# Swapping antibody side chains against a DUF3846 protein

The target is a DUF3846 domain-containing protein from Bacteroidaceae.

Target sequence: MESFIVTTSGEVSFTFPANGSDFSLKELQDSVNGNIEIVPIRKNVGPLIFKEFDKEGFAIKLTDEYIMIVNSEGKIESKQFNYVATVLATASESISPGDWIAGDVLVCRSSMVK

Starting antibody Fv, numbered sequentially along each chain: VH: QVQLQESGPGLVKPSETLSLTCTVSGFLDQGDTNHWVRQAPGKGLEWLGVISGSGFKNYNTPFTSRLTISVDTSKNQFSLKLSSVTAADTAVYYCARINPPYEEHWGQGTLVTVSS VL: EIVLTQSPDFQSVTPKEKVTITCRASQSVRYALHWYQQKPDQSPKLLIKHASELVSGIPSRFSGSGSGTDFTLTINSLEAEDAATYYCQQVAGLDRTFGQGTKLEIK

Here is the predicted structure of the unmutated complex.
């Protein structure tokens, strides 16, 4: 239960690689509807709580090396703003201050991508 | 340039719902987020919540049970409803829009008084 | 929840002096901190974004510094028009919280 899609509306849905261990390039591309870019998530940020899922929230525990798979052409392809992904990337200093992430993203451990 | 204007009743009775609308002129871009902030007389700024054009919402924790923020893209408006108000909800209410990469646009604020 | 504590709450200042205002976060916000100026009966005005980036059109006597948990707004050579309340705001989380404010008055 360590990989999931975060949609532009902030919905979280869990997903798993078909082989049980790592995502194929096609699976990564399908997750974000296009070409991919890897955005590191640094574990020194506090838990991100998704209040829309329950009263205690859904929290991402950044105890391992996580990455975010984003559409490398999301802004050019007019995909919608992803607030949660943008906050994660900004807090991780993986994008410039004031930059932003477009489209749905896949969050997974770095070991799930070869 | 983007301009924002708050509108709504200036007086609300206790236990009723405070309802405000922010009308935005100019244009809408991808990545815009819409915010409500309030300020009680003589007090500091208090962030209430955000709604994005893609439907993401997040409310400041004390308000999660009473606050609803919505957007009407066809009218270029977003709204605030705060239920079960008390005198503690008397404040100037501001709307704001943040455009990427990072430009902030604020309304002028509207005073809402909660009184019998 | 990230709490921001400003110091001082109030300061009476003389024109031409250097003024510093501090903001302490209860946990690291890295560089995700903004500074605002608010004059009476006006909406807040963004001065400094992302700890140290001066917003276009803001006088160069304003500067910001710090990262992590400790931040400073500096006004070099205060002018009378700088009498206002100043707020820090963190934008590291999904919420955006403000400090309690620092009021500057001219002697």
């Amino acid at each position: 239960m360590e990989s999931f899609i975060v949609t532009t509306s902030g919905e979280v849905s869990f997903t798993f690689p078909a082989n049980g261990s790592d995502f194929s390039l096609k699976e990564l591309q399908d997750s974000v509807n296009g070409n991919i870019e890897i955005v590191p998530i640094r574990k020194n940020v506090g838990p991100l709580i998704f209040k829309e899922f329950d009263k205690e929230g859904f929290a991402i525990k950044l105890t391992d090396e996580y990455i975010m798979i984003v559409n490398s052409e999301g802004k050019i392809e007019s995909k919608q703003f992803n607030y949660v992904a943008t906050v994660l990337a900004t807090a991780s200093e993986s994008i410039s201050p004031g930059d932003w992430i477009a489209g749905d993203v896949l969050v997974c451990r770095s070991s799930m991508v070869k | 340039q983007v301009q924002l204007q708050e509108s709504g009743p200036g007086l609300v009775k206790p236990s009723e719902t405070l309802s405000l609308t922010c009308t935005v002129s100019g244009f809408l871009d991808q990545g815009d987020t819409n915010h409500w902030v309030r300020q009680a007389p003589g007090k500091g700024l208090e962030w209430l919540g955000v709604i994005s054009g893609s439907g993401f919402k997040n409310y400041n924790t004390p308000f999660t049970s009473r606050l609803t923020i919505s957007v009407d893209t066809s009218k270029n408006q977003f709204s605030l409803k705060l239920s079960s108000v008390t005198a503690a909800d008397t404040a100037v209410y501001y709307c704001a829009r943040i455009n990427p990469p990072y430009e902030e646009h604020w309304g002028q604020g509207t005073l809402v008084t909660v009184s019998s | 929840e990230i709490v921001l504590t400003q110091s001082p709450d109030f300061q009476s200042v003389t024109p031409k002096e250097k003024v510093t205002i501090t903001c302490r976060a209860s946990q690291s916000v890295r560089y995700a901190l903004h500074w605002y100026q608010q004059k009476p009966d006006q909406s807040p005005k963004l001065l400094i974004k992302h700890a140290s980036e001066l917003v276009s059109g803001i006088p160069s006597r304003f500067s910001g510094s710090g990262s992590g948990t400790d931040f400073t707004l500096t006004i070099n050579s205060l002018e009378a028009e700088d009498a206002a309340t100043y707020y820090c705001q963190q934008v590291a989380g999904l919420d955006r919280t403000f400090g309690q404010g620092t009021k500057l008055e001219i002697k």

Every structure and binding outcome here comes from computation rather than experiment.

## Step 1: Tryptophan in place of heavy-chain Phe56, methionine in place of light-chain His50

Problem: What do a larger ring in CDR-H2 and a flexible side chain in CDR-L2 do together?

Solution: Predicted affinity falls, so the starting design remains the parent. Neither version docks reliably enough for contacts to explain why.

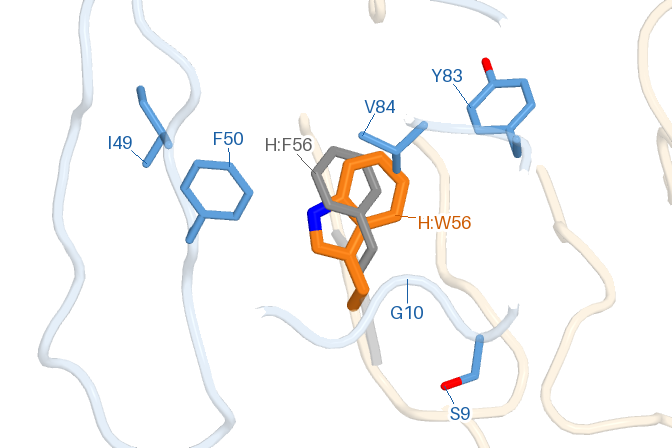
Tryptophan (orange) in place of heavy-chain Phe56 (gray, old binder overlaid on the new pose), near target Ile49, Phe50 and Tyr83 (blue). Here and below, any dashes link polar atoms that lie close in one sampled model; the text counts only contacts that most of the models share.

## Step 2: Aspartate in place of heavy-chain Gln30

Problem: How does a shorter, acidic side chain fare in CDR-H1?

Solution: The swap is dropped because predicted affinity falls. The binder's placement is still uncertain, leaving the cause unknown.

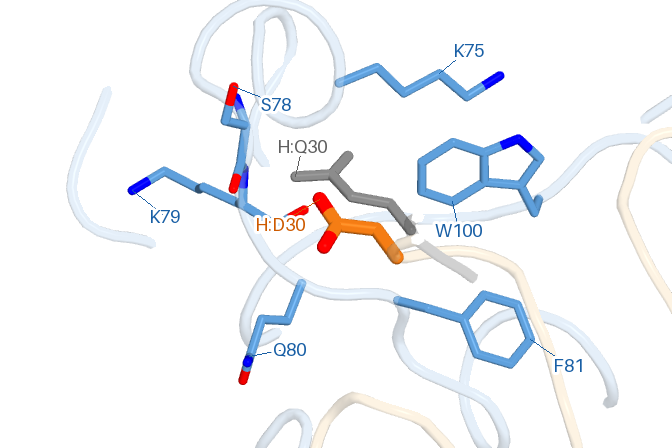
Aspartate in place of heavy-chain Gln30, near target Lys75, Ser78 and Trp100.

## Step 3: Histidine in place of heavy-chain Asn58, threonine in place of light-chain Asp95

Problem: What happens when CDR-H2 gains a ring and CDR-L3 sheds a charge?

Solution: Predicted affinity rises sharply, and both swaps enter the parent. A credible pose emerges in which both new residues hydrogen-bond to target Glu52, with the histidine also resting against it. Removing an acid near this glutamate plausibly relieves repulsion, though this step cannot separate the swaps' contributions.

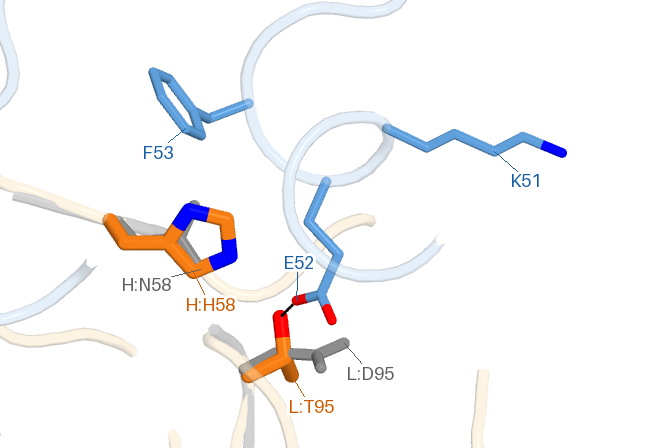
Histidine in place of heavy-chain Asn58 and threonine in place of light-chain Asp95, around target Glu52.

## Step 4: Threonine in place of heavy-chain Ser52

Problem: Does an extra methyl group in CDR-H2 matter?

Solution: It does: predicted affinity rises, and threonine is carried forward. Serine only grazes target Thr8, whereas threonine sits against target Tyr83. Covering that ring may outweigh the lost contact between light-chain Tyr31 and target Glu93.

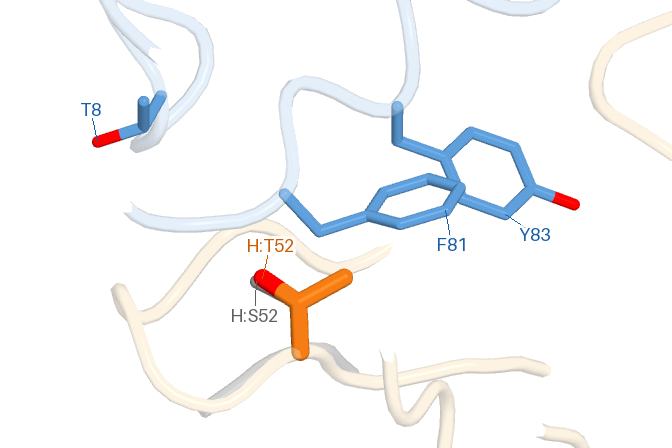
Threonine in place of heavy-chain Ser52, near target Thr8, Phe81 and Tyr83.

## Step 5: Valine in place of heavy-chain Gly31, tyrosine in place of light-chain Leu94

Problem: What follows from adding bulk to CDR-H1 and CDR-L3?

Solution: Predicted affinity falls steeply, and the parent stands. Leucine nestles among target Ile49, Phe53, Tyr83, Val84 and Val87, while glycine skims target Phe81 and Trp100. The variant docks differently, with tyrosine by target Ile95 to Pro97 and valine on target Tyr83, Thr86 and Val87. Either swap might crowd the original fit.

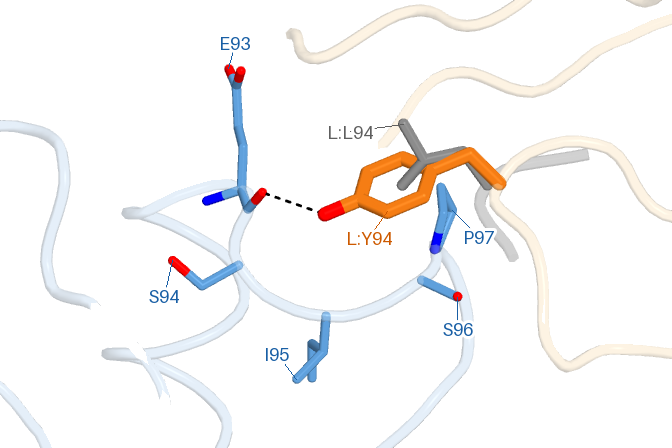
Tyrosine in place of light-chain Leu94, near target Glu93 to Pro97, with the old binder overlaid on the new pose.

## Step 6: Isoleucine in place of heavy-chain His35

Problem: Does an aliphatic side chain suit this CDR-H1 position?

Solution: A large fall in predicted affinity rules it out. Histidine hardly reaches target Tyr83, and isoleucine makes no lasting contact. Light-chain Arg96 now engages that tyrosine, but heavy-chain Gln30 loses target Lys75, Ser78 and Trp100. The histidine may therefore support the loop's shape.

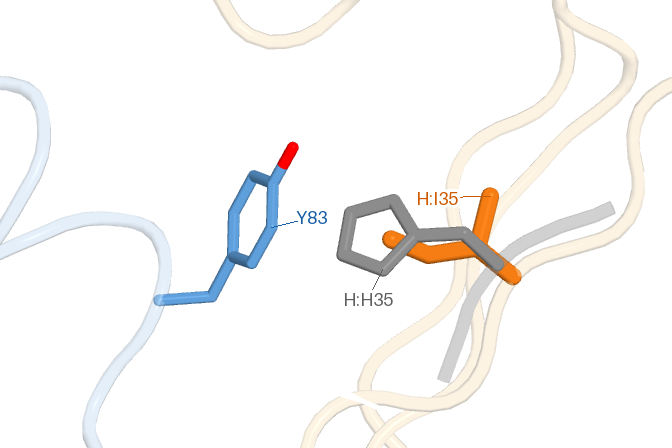
Isoleucine in place of heavy-chain His35, with target Tyr83.

## Step 7: Aspartate in place of light-chain Arg30

Problem: What does reversing a charge in CDR-L1 do?

Solution: Predicted affinity falls heavily, so arginine stays. Arginine forms a salt bridge with target Glu93 and a hydrogen bond to the backbone of target Ala91, despite lying near target Arg42. Aspartate pairs with Arg42 but brings negative charge against Glu93, apparently a poor trade.

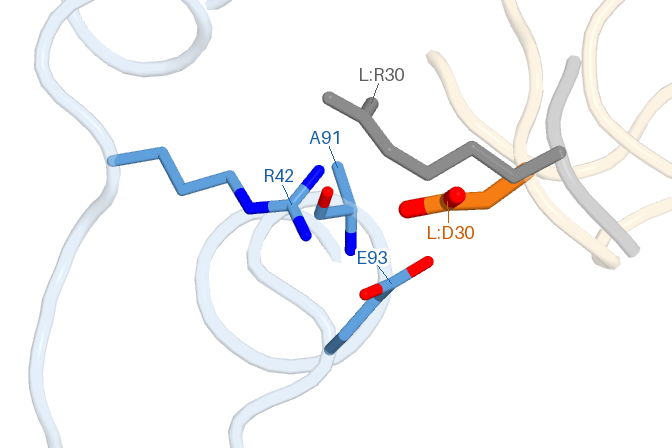
Aspartate in place of light-chain Arg30, near target Arg42, Ala91 and Glu93.

## Step 8: Threonine in place of light-chain Gly93

Problem: What if this CDR-L3 position acquires a side chain?

Solution: Predicted affinity holds roughly steady, and the parent keeps glycine. Faint contacts with target Ile49, Glu52 and Val87 give way to packing against target Leu48, and light-chain Tyr31 regains target Glu93. Added contact need not bring a net benefit.

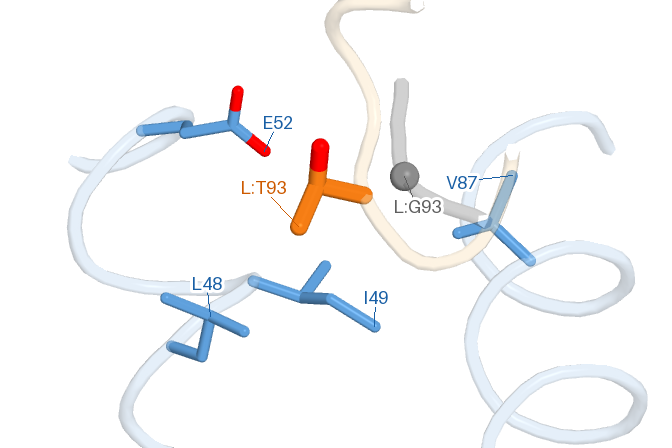
Threonine in place of light-chain Gly93, near target Leu48, Ile49 and Glu52.

## Step 9: Leucine in place of heavy-chain His58

Problem: Can a nonpolar side chain stand in for this CDR-H2 ring?

Solution: Predicted affinity falls far below the parent's, so histidine remains. Leucine gives up the packing against target Glu52 and merely brushes target Tyr83. Heavy-chain Thr33 also loses that tyrosine, and light-chain Leu94 loses target Ile49. A polar ring probably suits the glutamate better.

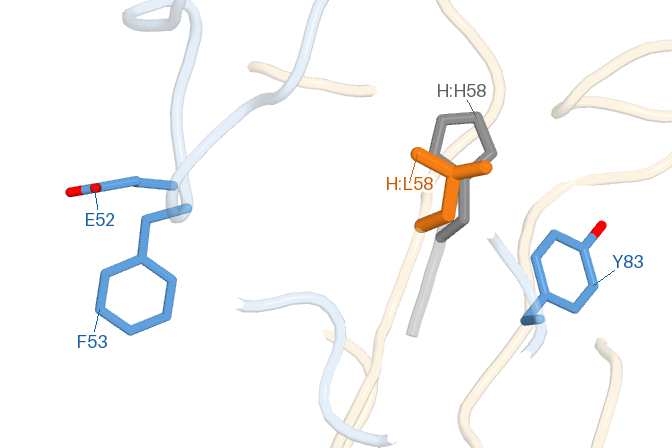
Leucine in place of heavy-chain His58, near target Glu52, Phe53 and Tyr83.

## Step 10: Isoleucine in place of heavy-chain Thr33

Problem: How does CDR-H1 take a larger, greasier branched residue?

Solution: Predicted affinity falls markedly, and the swap is discarded. Both residues lie against target Phe81 and Tyr83. Although heavy-chain Pro101 gains target Trp100, heavy-chain Gln30 loses target Lys75, Ser78 and Trp100, suggesting that the bulk displaces CDR-H1.

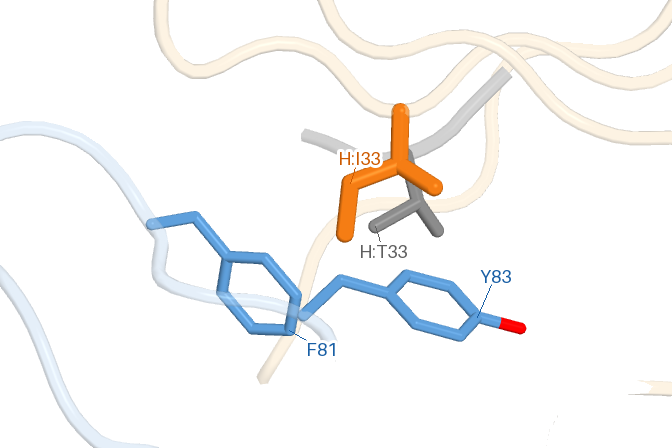
Isoleucine in place of heavy-chain Thr33, beside target Phe81 and Tyr83.

## Step 11: Asparagine in place of heavy-chain Gln30

Problem: Does the length of this CDR-H1 amide matter?

Solution: Predicted affinity is about unchanged, and glutamine stays. It hydrogen-bonds to the target backbone at Lys75 and Lys79, whereas asparagine bonds to target Ser78, Gln80 and Phe81. One polar network seems to compensate for the other.

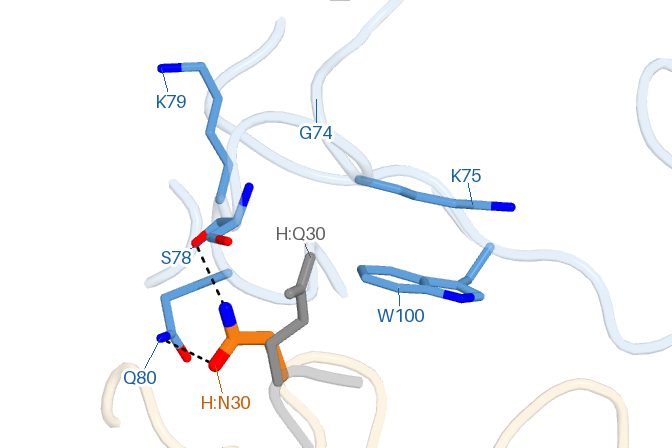
Asparagine in place of heavy-chain Gln30, near target Lys75, Ser78, Lys79 and Gln80.

## Step 12: Asparagine in place of heavy-chain His58

Problem: What happens when this CDR-H2 position reverts to its starting residue?

Solution: Predicted affinity falls, so histidine is retained. Asparagine loses the contact with target Glu52 and finds no stable alternative. This isolates one swap from step 3 and shows that histidine contributes in the current parent, perhaps through its reach and flat surface.

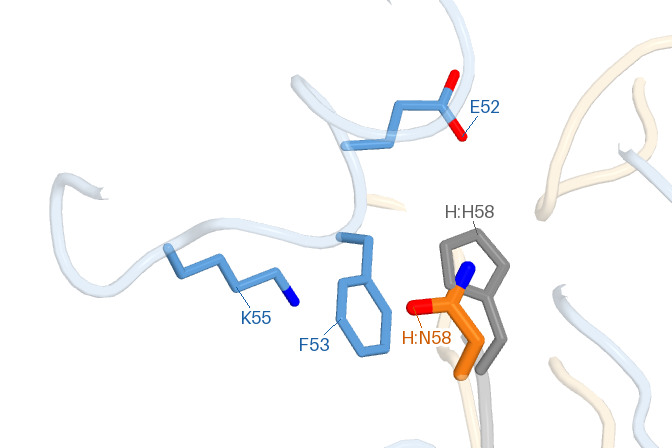
Asparagine in place of heavy-chain His58, with target Glu52, Phe53 and Lys55.

## Step 13: Glycine in place of heavy-chain Thr52

Problem: What comes of removing this CDR-H2 side chain?

Solution: The fall in predicted affinity is large, and threonine stays. Its contact with target Tyr83 vanishes, as does the hydrogen bond from heavy-chain Gln30 to target Lys75. Like serine, glycine seems too small to cover the ring, and it may also loosen the loop.

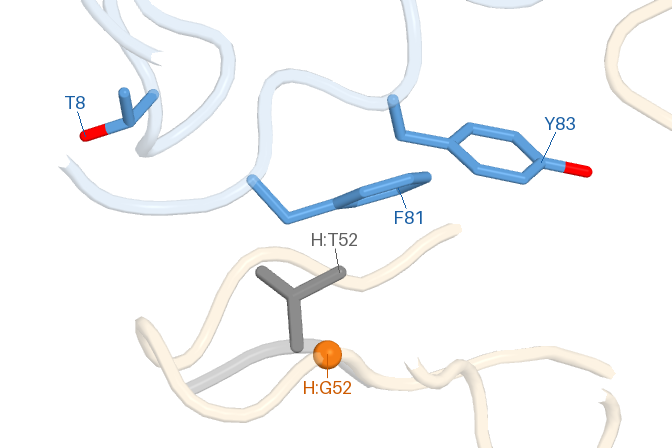
Glycine in place of heavy-chain Thr52, with target Thr8, Phe81 and Tyr83.

## Step 14: Aspartate in place of both heavy-chain Gly31 and light-chain Ala92

Problem: How do acids fare at small positions in CDR-H1 and CDR-L3?

Solution: Predicted affinity falls sharply, and neither is kept. In the parent, glycine lightly touches target Phe81 and Trp100, and alanine grazes target Val87 and Ala91. Charge may be unwelcome beside these nonpolar patches, but the variant cannot be placed reliably, and neither swap can be singled out.

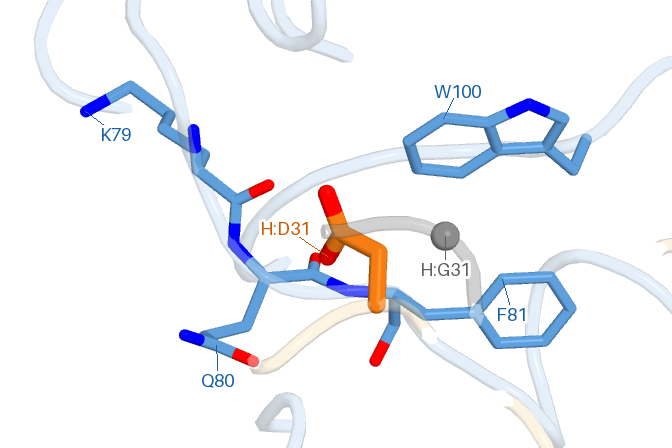
Aspartate in place of heavy-chain Gly31, overlaid on the parent's pose near target Phe81 and Trp100.

## Step 15: Serine in place of heavy-chain Pro101

Problem: What does trading rigidity for polarity do in CDR-H3?

Solution: Predicted affinity rises, and serine joins the parent. Proline scarcely meets target Gly98, but serine hydrogen-bonds to that backbone through both its own backbone and its side chain. Heavy-chain Pro100 also settles against the glycine. The gain likely reflects serine's hydrogen-bond donors, which proline lacks.

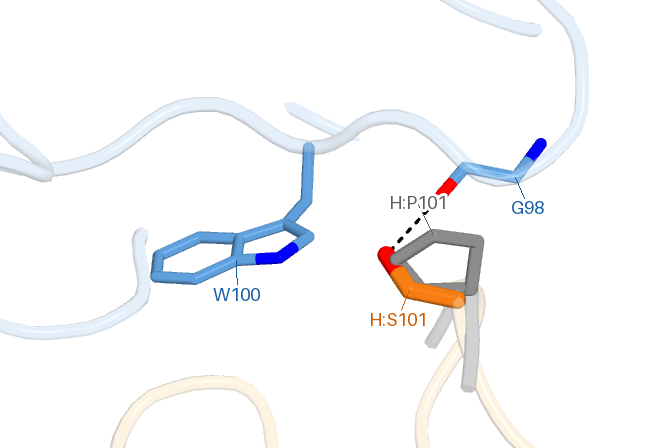
Serine in place of heavy-chain Pro101, near target Gly98 and Trp100.

## Step 16: Asparagine in place of light-chain Arg30

Problem: How does a neutral amide compare with this CDR-L1 charge?

Solution: Predicted affinity falls, so arginine remains. Asparagine bonds to the backbone of target Ala91 and touches target Glu93, but the salt bridge is gone, and heavy-chain Phe56 loses target Phe53. Together with aspartate's larger penalty, this suggests that pairing with Glu93 outweighs repulsion from target Arg42.

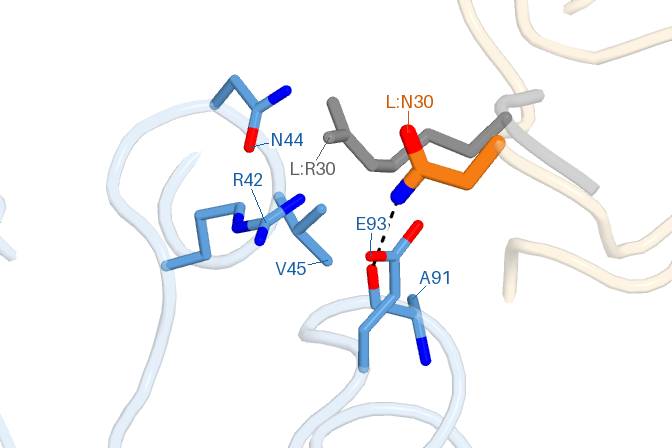
Asparagine in place of light-chain Arg30, near target Arg42, Ala91 and Glu93.

## The resulting design and what the target wants

The best design comes from step 15, with predicted affinity far above the start and a confidently modelled interface. Its new residues are heavy-chain Thr52, His58 and Ser101 and light-chain Thr95.

Final sequence: VH: QVQLQESGPGLVKPSETLSLTCTVSGFLDQGDTNHWVRQAPGKGLEWLGVITGSGFKHYNTPFTSRLTISVDTSKNQFSLKLSSVTAADTAVYYCARINPSYEEHWGQGTLVTVSS VL: EIVLTQSPDFQSVTPKEKVTITCRASQSVRYALHWYQQKPDQSPKLLIKHASELVSGIPSRFSGSGSGTDFTLTINSLEAEDAATYYCQQVAGLTRTFGQGTKLEIK

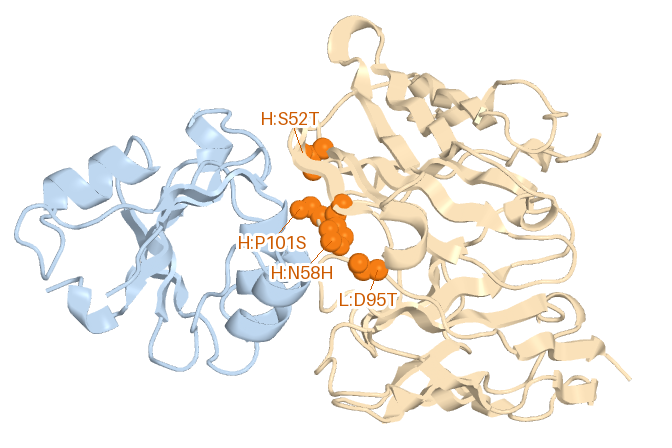
The final complex, with the target pale blue, the binder pale orange and side chains that differ from the start as orange spheres.

The predictions favor close packing around target Tyr83, supplied by light-chain Leu94 and heavy-chain Thr33, Val50, Thr52 and Phe56. Around that core they favor polar partners: heavy-chain His58 and light-chain Thr95 at target Glu52, heavy-chain Ser101 at target Gly98, positive light-chain Arg30 at target Glu93, and a neutral amide at heavy-chain position 30.

They disfavor isoleucine at heavy-chain positions 33 and 35, leucine or asparagine at heavy-chain 58, shrinking heavy-chain Thr52, and neutralizing or reversing light-chain Arg30. Added bulk or charge at heavy-chain Gly31 and light-chain Ala92, and a larger residue at light-chain Leu94, also look risky, though that evidence comes only from paired swaps.